Mutational analysis of a minibinder against the bacterial UPF0102 protein SAMN06265182_1633

Target sequence: MKSSDIGKIFEDKAVEFLKEKGYRILDRNFRTRTGEIDIVAKDKDTVVFVEVRYRKNLSFGFPEETVNRKKMKNILSTANRYISMKNFSDFNIRFDVIAIDEKDIRHIKNAFDMDCI

Starting binder, 74 residues: DEMSSEEFEAKLKILKEERAKILAENPNATSAELKRLALEVVERRFGLESQGNRELLFFFQTSVVLTHRELQAQ

Backbone model:
């Protein structure tokens, strides 16, 4: 199975997880010159930009799991492009991570916010 | 890209402090009122002429509204 196929499988799992929680899926794989967002969803009045992470290696090393602050700036720019294109300025925006491994799906709400500084 | 990562982080720290002030002074504000207050902060502190600051505005407005909702739910 190619690595791109594995990524799609986990992205599909994240989509189904969000649907089960009552989110409406608006878009997938939204790309601009500055970045990409795996899933765009709606939770009531909030547009939720979701990054899907898959970890193949469960060794007890300490891989970086937190969002890089430099990446955070790019994700914000990409999300604002989406909001502008859709005229969604009246919605709140939120940035979530869905981390998937062999046994578990973890939904980290508001993973990219001002408290991450 | 006009704003460096360091400048971005510095502005976020300022906005985090401003968020705390807005919420402490306006415990019963509506979401619309909170968004207006957030706009005034970004305009006063940084201005709204740059795209980077306008992007921060949307992020900050949401952060104020959602944090307010979390506090109300406690």
């Amino acid at each position: 199975m190619k690595s791109s196929d594995i990524g799609k499988i986990f992205e599909d799992k994240a989509v189904e997880f969000l649907k089960e929680k009552g989110y409406r899926i608006l878009d997938r794989n939204f790309r601009t010159r500055t970045g990409e967002i795996d899933i765009v969803a709606k939770d009531k009045d909030t547009v939720v930009f979701v990054e899907v992470r898959y970890r193949k290696n469960l060794s007890f090393g300490f891989p970086e799991e937190t969002v890089n602050r430099k990446k955070m700036k790019n994700i914000l720019s990409t999300a604002n492009r989406y909001i502008s294109m859709k005229n969604f300025s009246d919605f709140n925006i939120r940035f979530d991570v869905i981390a998937i491994d062999e046994k578990d799906i973890r939904h980290i709400k508001n993973a990219f916010d001002m408290d991450c500084i | 890209d006009e704003m460096s990562s360091e400048e971005f982080e510095a502005k976020l720290k300022i906005l985090k402090e401003e968020r705390a002030k807005i919420l402490a002074e306006n415990p019963n504000a509506t979401s619309a009122e909170l968004k207006r207050l957030a706009l005034e902060v970004v305009e006063r502190r940084f201005g709204l002429e740059s795209q980077g600051n306008r992007e921060l505005l949307f992020f900050f407005q949401t952060s104020v509204v959602l944090t307010h909702r979390e506090l109300q739910a406690q």

The site spans a target helix (R69 to N80), a strand (N92 to F95) and the C-terminal stretch around M114. Binder helix 1 lies against the target helix and the C-terminal stretch, while binder helix 3 touches both and also reaches the strand. All structures and outcomes here are computed predictions, and none has been confirmed by experiment. Each mutant is built on the current lead and compared with it, beginning with the starting binder.

Mutant 1, F8G+F59Y, is expected to be a much weaker binder. In the lead, binder F8 on helix 1 rests against target M72, K73 and L76, and binder F59 on helix 3 sits among target M72, L76, F95, F112, D113 and M114. The mutant cannot be placed reliably on the target. Glycine removes one ring from this largely nonpolar patch and tyrosine adds a hydroxyl to the other, so either could be responsible.

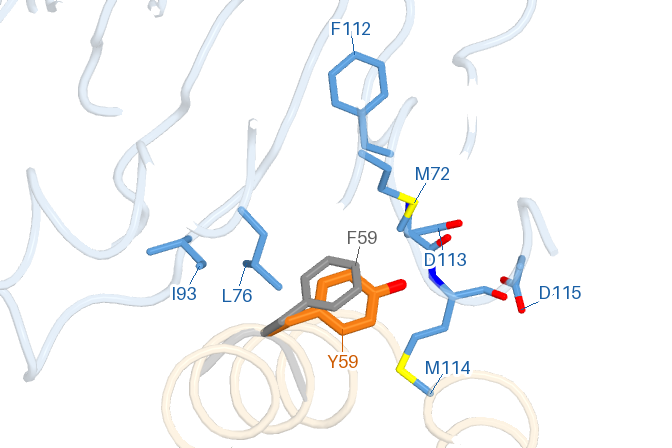
F59Y laid onto the lead's pose near target M72, L76, F112 and M114, with the old side chain gray, the new one orange and target residues blue. Dashes in these pictures mark polar contacts in a single prediction; the discussion ignores those that don't recur across predictions.

Mutant 2, K16L, has much lower predicted affinity. Binder K16 on helix 1 lies against target M114, and with leucine no dependable complex emerges. Leucine could offer nonpolar contact too, so the loss suggests a role for lysine's reach or its charge near target D113 and D115.

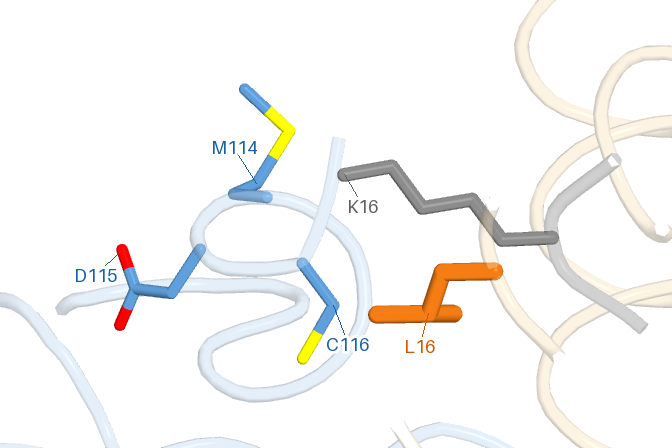
K16L beside target M114, D115 and C116.

Mutant 3, K16Y, is also expected to bind much more weakly. Its position on the target is uncertain, leaving no new contacts to read. A rigid, neutral ring appears to be another poor substitute for a flexible cation beside target M114.

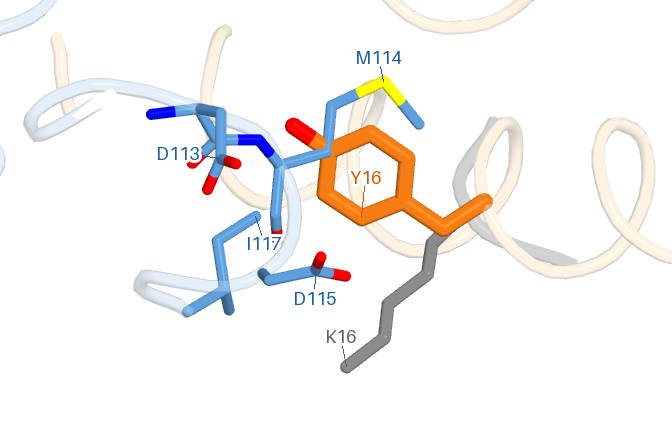
K16Y laid onto the lead's pose, with target D113, M114, D115 and I117.

For mutant 4, T62L, predicted affinity is much lower. Binder T62 on helix 3 touches target N92 and I93 and hydrogen bonds to the I93 backbone. No trustworthy arrangement is found for the mutant. The leucine side chain cannot make that bond and may be too bulky so close to the strand.

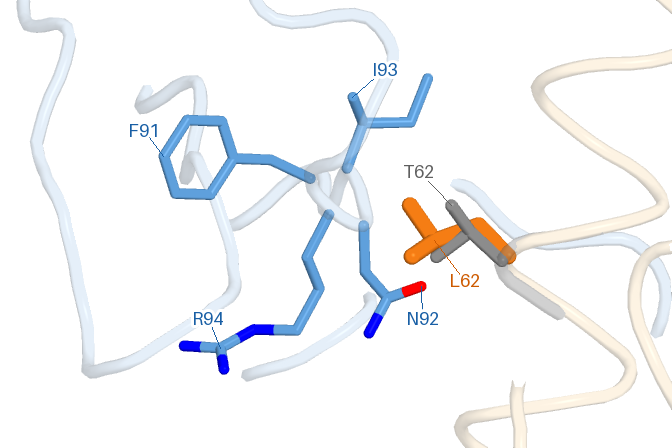
T62L laid onto the lead's pose, with target F91, N92, I93 and R94.

Mutant 5, F8D, is expected to be a weaker binder. It gives up the ring that covers target M72, K73 and L76, and its binding geometry is unresolved. A short carboxylate probably fills this space poorly and is costly to bury beside methionine and leucine.

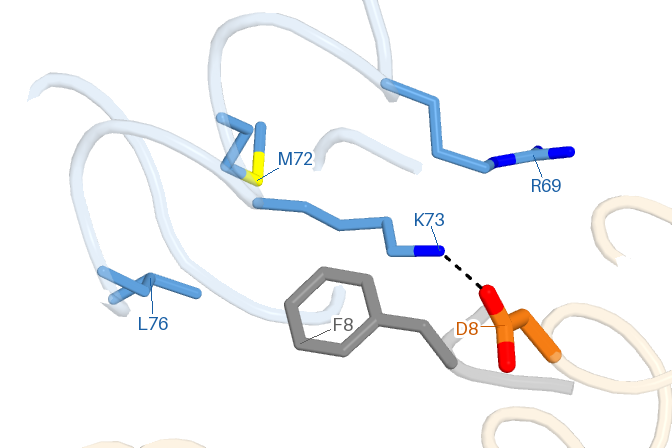
F8D with target R69, M72, K73 and L76.

Mutant 6, E9R, lowers predicted affinity. Binder E9 on helix 1 forms a salt bridge with target R69, and arginine would put two positive charges together. Repulsion is a plausible cause, though the modelled complex is too uncertain to show it.

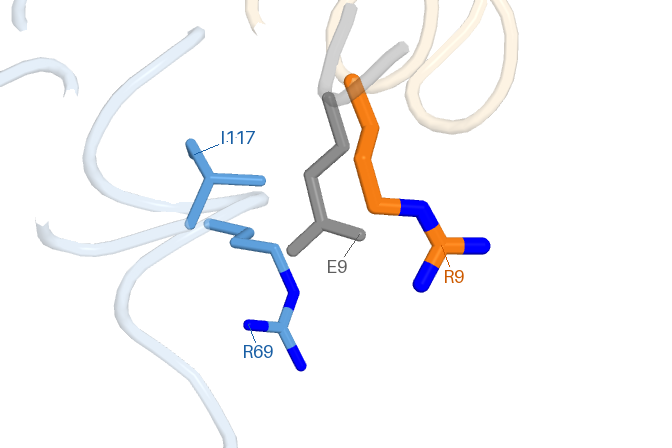
E9R with target R69 and I117.

Mutant 7, D1E, leaves predicted affinity about the same. Neither acid at the binder's N-terminus keeps a steady contact with the target. Elsewhere, binder K35 loses its hydrogen bond to target N92 and binder L66 loses contact with target R94, at no evident cost. The starting binder remains the current lead.

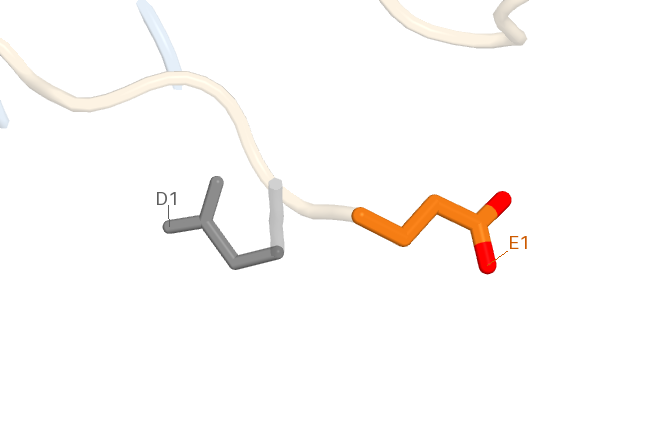
D1E with the old binder laid onto the new pose and no target residue near enough to draw.

Mutant 8, L12Y, is expected to be a much weaker binder. Binder L12 on helix 1 fits against target M114 and I117, whereas the tyrosine version finds no convincing placement. The space there may be too tight for a large ring with a polar tip.

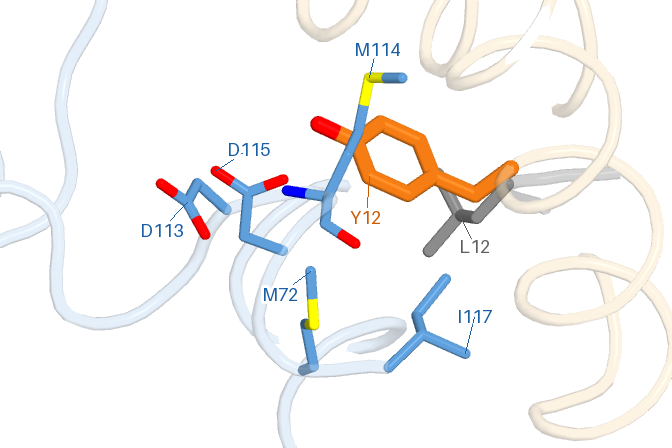
L12Y laid onto the lead's pose near target M72, M114 and I117.

Mutant 9, E55D+L66N, has much higher predicted affinity and becomes the current lead. Both positions lie on helix 3. Binder E55 hydrogen bonds to target S77 and only touches N80, while the shorter D55 hydrogen bonds to both. Binder L66 leans on target R94, while N66 instead bonds to the target I93 backbone. Elsewhere, binder K16 gains a bond to the target M114 backbone, and binder F58 trades target S89 for A79 and N80. Binder K35 and F59 lose contacts with target N92 and F95, respectively. Short polar side chains seem well matched to these partners, but neither mutation can be credited alone.

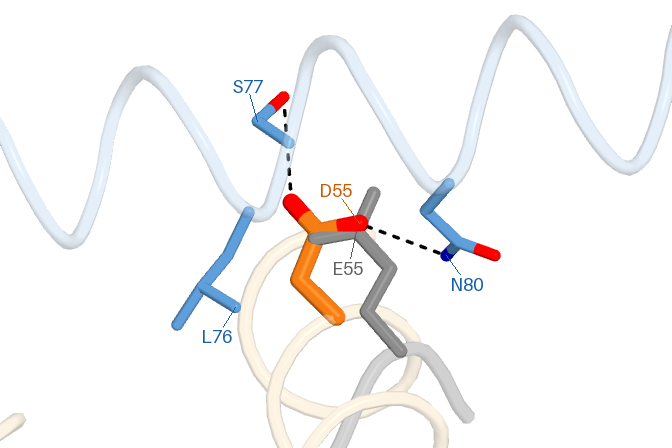
E55D with target L76, S77 and N80.

Mutant 10, F59M+R69K, is expected to be a weaker binder than the new lead. Binder F59 contacts target M72, L76, D113, M114 and I117, of which methionine keeps only L76 and M114. Binder F8 also loses target L76. At binder position 69, late in helix 3, arginine and lysine both hydrogen bond to target N92. The thinner packing points toward the missing ring, although the two mutations are not separated.

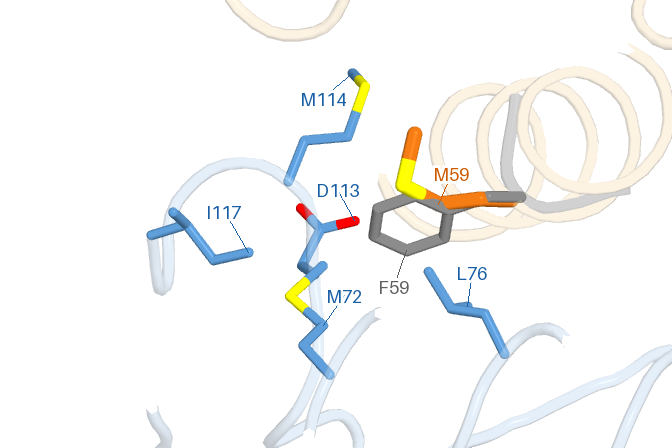
F59M with target M72, L76, D113, M114 and I117.

With mutant 11, L12V, predicted affinity is higher, and the current lead now carries L12V+E55D+L66N. Valine keeps leucine's contacts with target M114 and I117, and binder E9 now reaches I117 as well. A smaller nonpolar side chain may let the target's C-terminus settle closer to helix 1, which would also fit the result for tyrosine here.

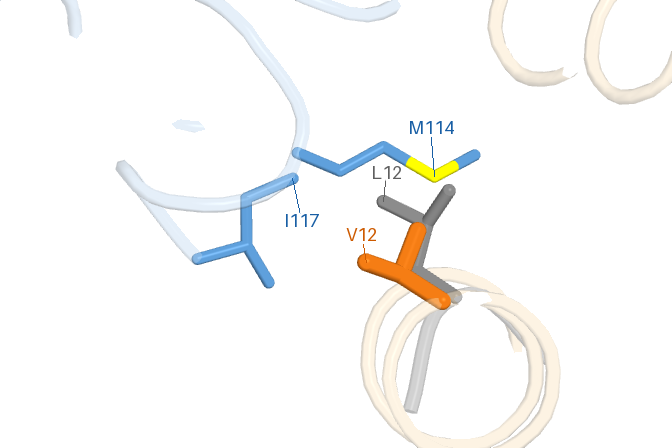
L12V with target M114 and I117.

Mutant 12, F8M+F59V, is expected to be a much weaker binder. Binder M8 keeps target K73 and I117 but loses L76, and binder V59 keeps target L76 and M114 but loses D113 and I117. Packing also recedes between binder E9 and target R69 and I117, and between binder K16 and target M114. The two rings probably fill the center of the interface in a way these smaller side chains cannot, though their separate shares are unknown.

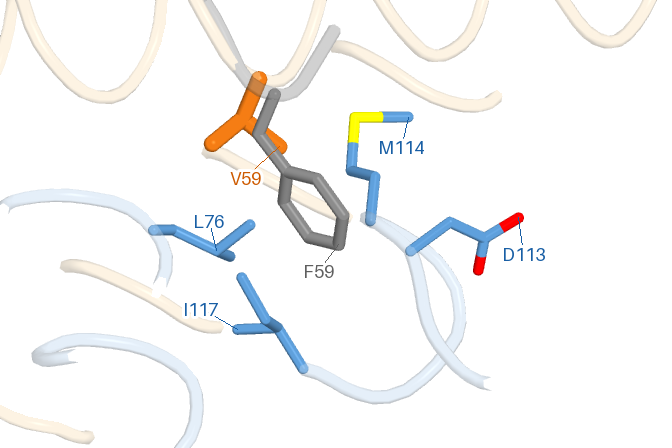
F59V with target L76, D113, M114 and I117.

Mutant 13, R19K+E70L, shows essentially unchanged predicted affinity and is not carried forward. On helix 1, binder R19 forms a salt bridge with target D115, and lysine pairs with both D113 and D115. Near the end of helix 3, binder E70 hydrogen bonds to target N110, which leucine only grazes. Binder S63 also swaps packing against target M114 for a hydrogen bond to D113. These changes may offset one another, or each may matter little.

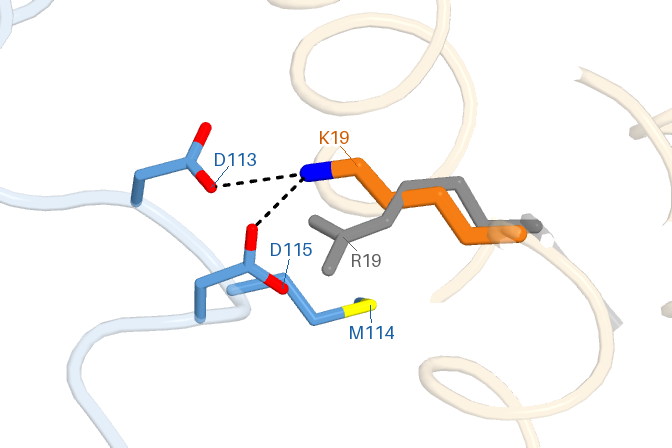
R19K with target D113, M114 and D115.

For mutant 14, E9Q+K16H, predicted affinity is lower. Binder Q9 still lies against target R69 and I117 but has no salt bridge. In the lead, binder K16 hydrogen bonds to the backbones of target M114 and I117. Histidine keeps the M114 bond and touches D115, but misses I117. Either lost polar interaction could explain the drop, in keeping with the earlier mutations at both positions.

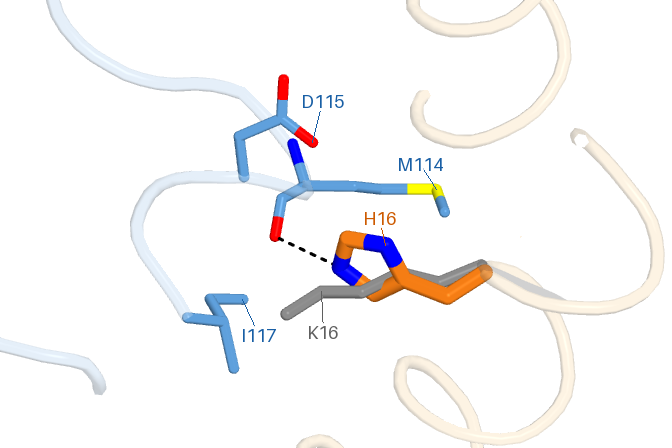
K16H with target M114, D115 and I117.

Mutant 15, S5E+E70M, is expected to bind about as well as the current lead, which stays in place. Binder S5, early in helix 1, hardly reaches target K73, while glutamate rests against target K70 without forming a salt bridge. Binder M70 gives up the hydrogen bond to target N110 and merely brushes it. Both positions appear peripheral.

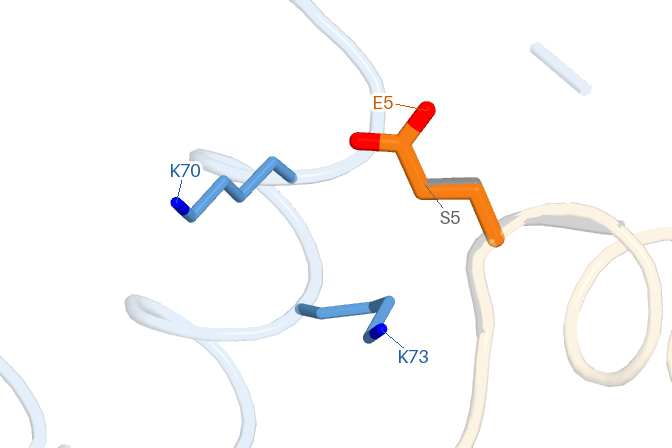
S5E with target K70 and K73.

Mutant 16, L56F+E70L, has lower predicted affinity. Binder L56 on helix 3 makes only glancing contact with target M114, and phenylalanine makes no lasting contact at all. Binder L70 again loses the bond to target N110. Since E70L is tolerated alongside R19K, suspicion falls on L56F, but it is not tested alone and the contacts do not clearly explain the drop.

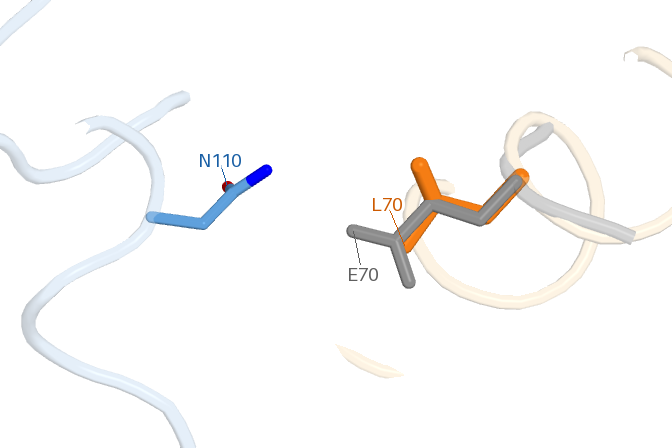
E70L with target N110.

The best design overall is mutant 11, carrying L12V+E55D+L66N. Its predicted affinity is much higher than that of the starting binder, and its interface is modelled with confidence.

Final binder sequence: DEMSSEEFEAKVKILKEERAKILAENPNATSAELKRLALEVVERRFGLESQGNRDLLFFFQTSVVNTHRELQAQ

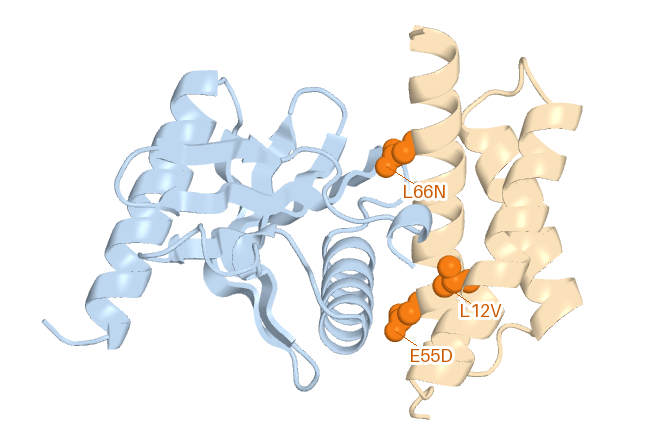
The whole final complex, with the target pale blue, the binder pale orange and the side chains of L12V, E55D and L66N as orange spheres.

For this target, the predictions favor a nonpolar center built around target L76, M114 and I117. Phenylalanines at binder positions 8 and 59 cover it, with a small nonpolar residue, valine, at position 12. Binder L15, F60 and S63 further surround target M114, and binder F58 spans the target helix and strand.

Around that center, they favor an acid at binder position 9 facing target R69, and lysine at binder position 16 to reach the target's C-terminal backbone. Either arginine or lysine appears acceptable at binder position 19, opposite target D115. Helix 3 does best with short polar side chains: threonine at 62 beside target I93 and, tested only as a pair, aspartate at 55 for target S77 and N80 with asparagine at 66 for the I93 backbone. Binder positions 1, 5 and 70 seem more forgiving. The predictions argue against replacing binder F8 or F59, adding bulk at 12, 62 and possibly 56, or giving up the charges at 9 and 16.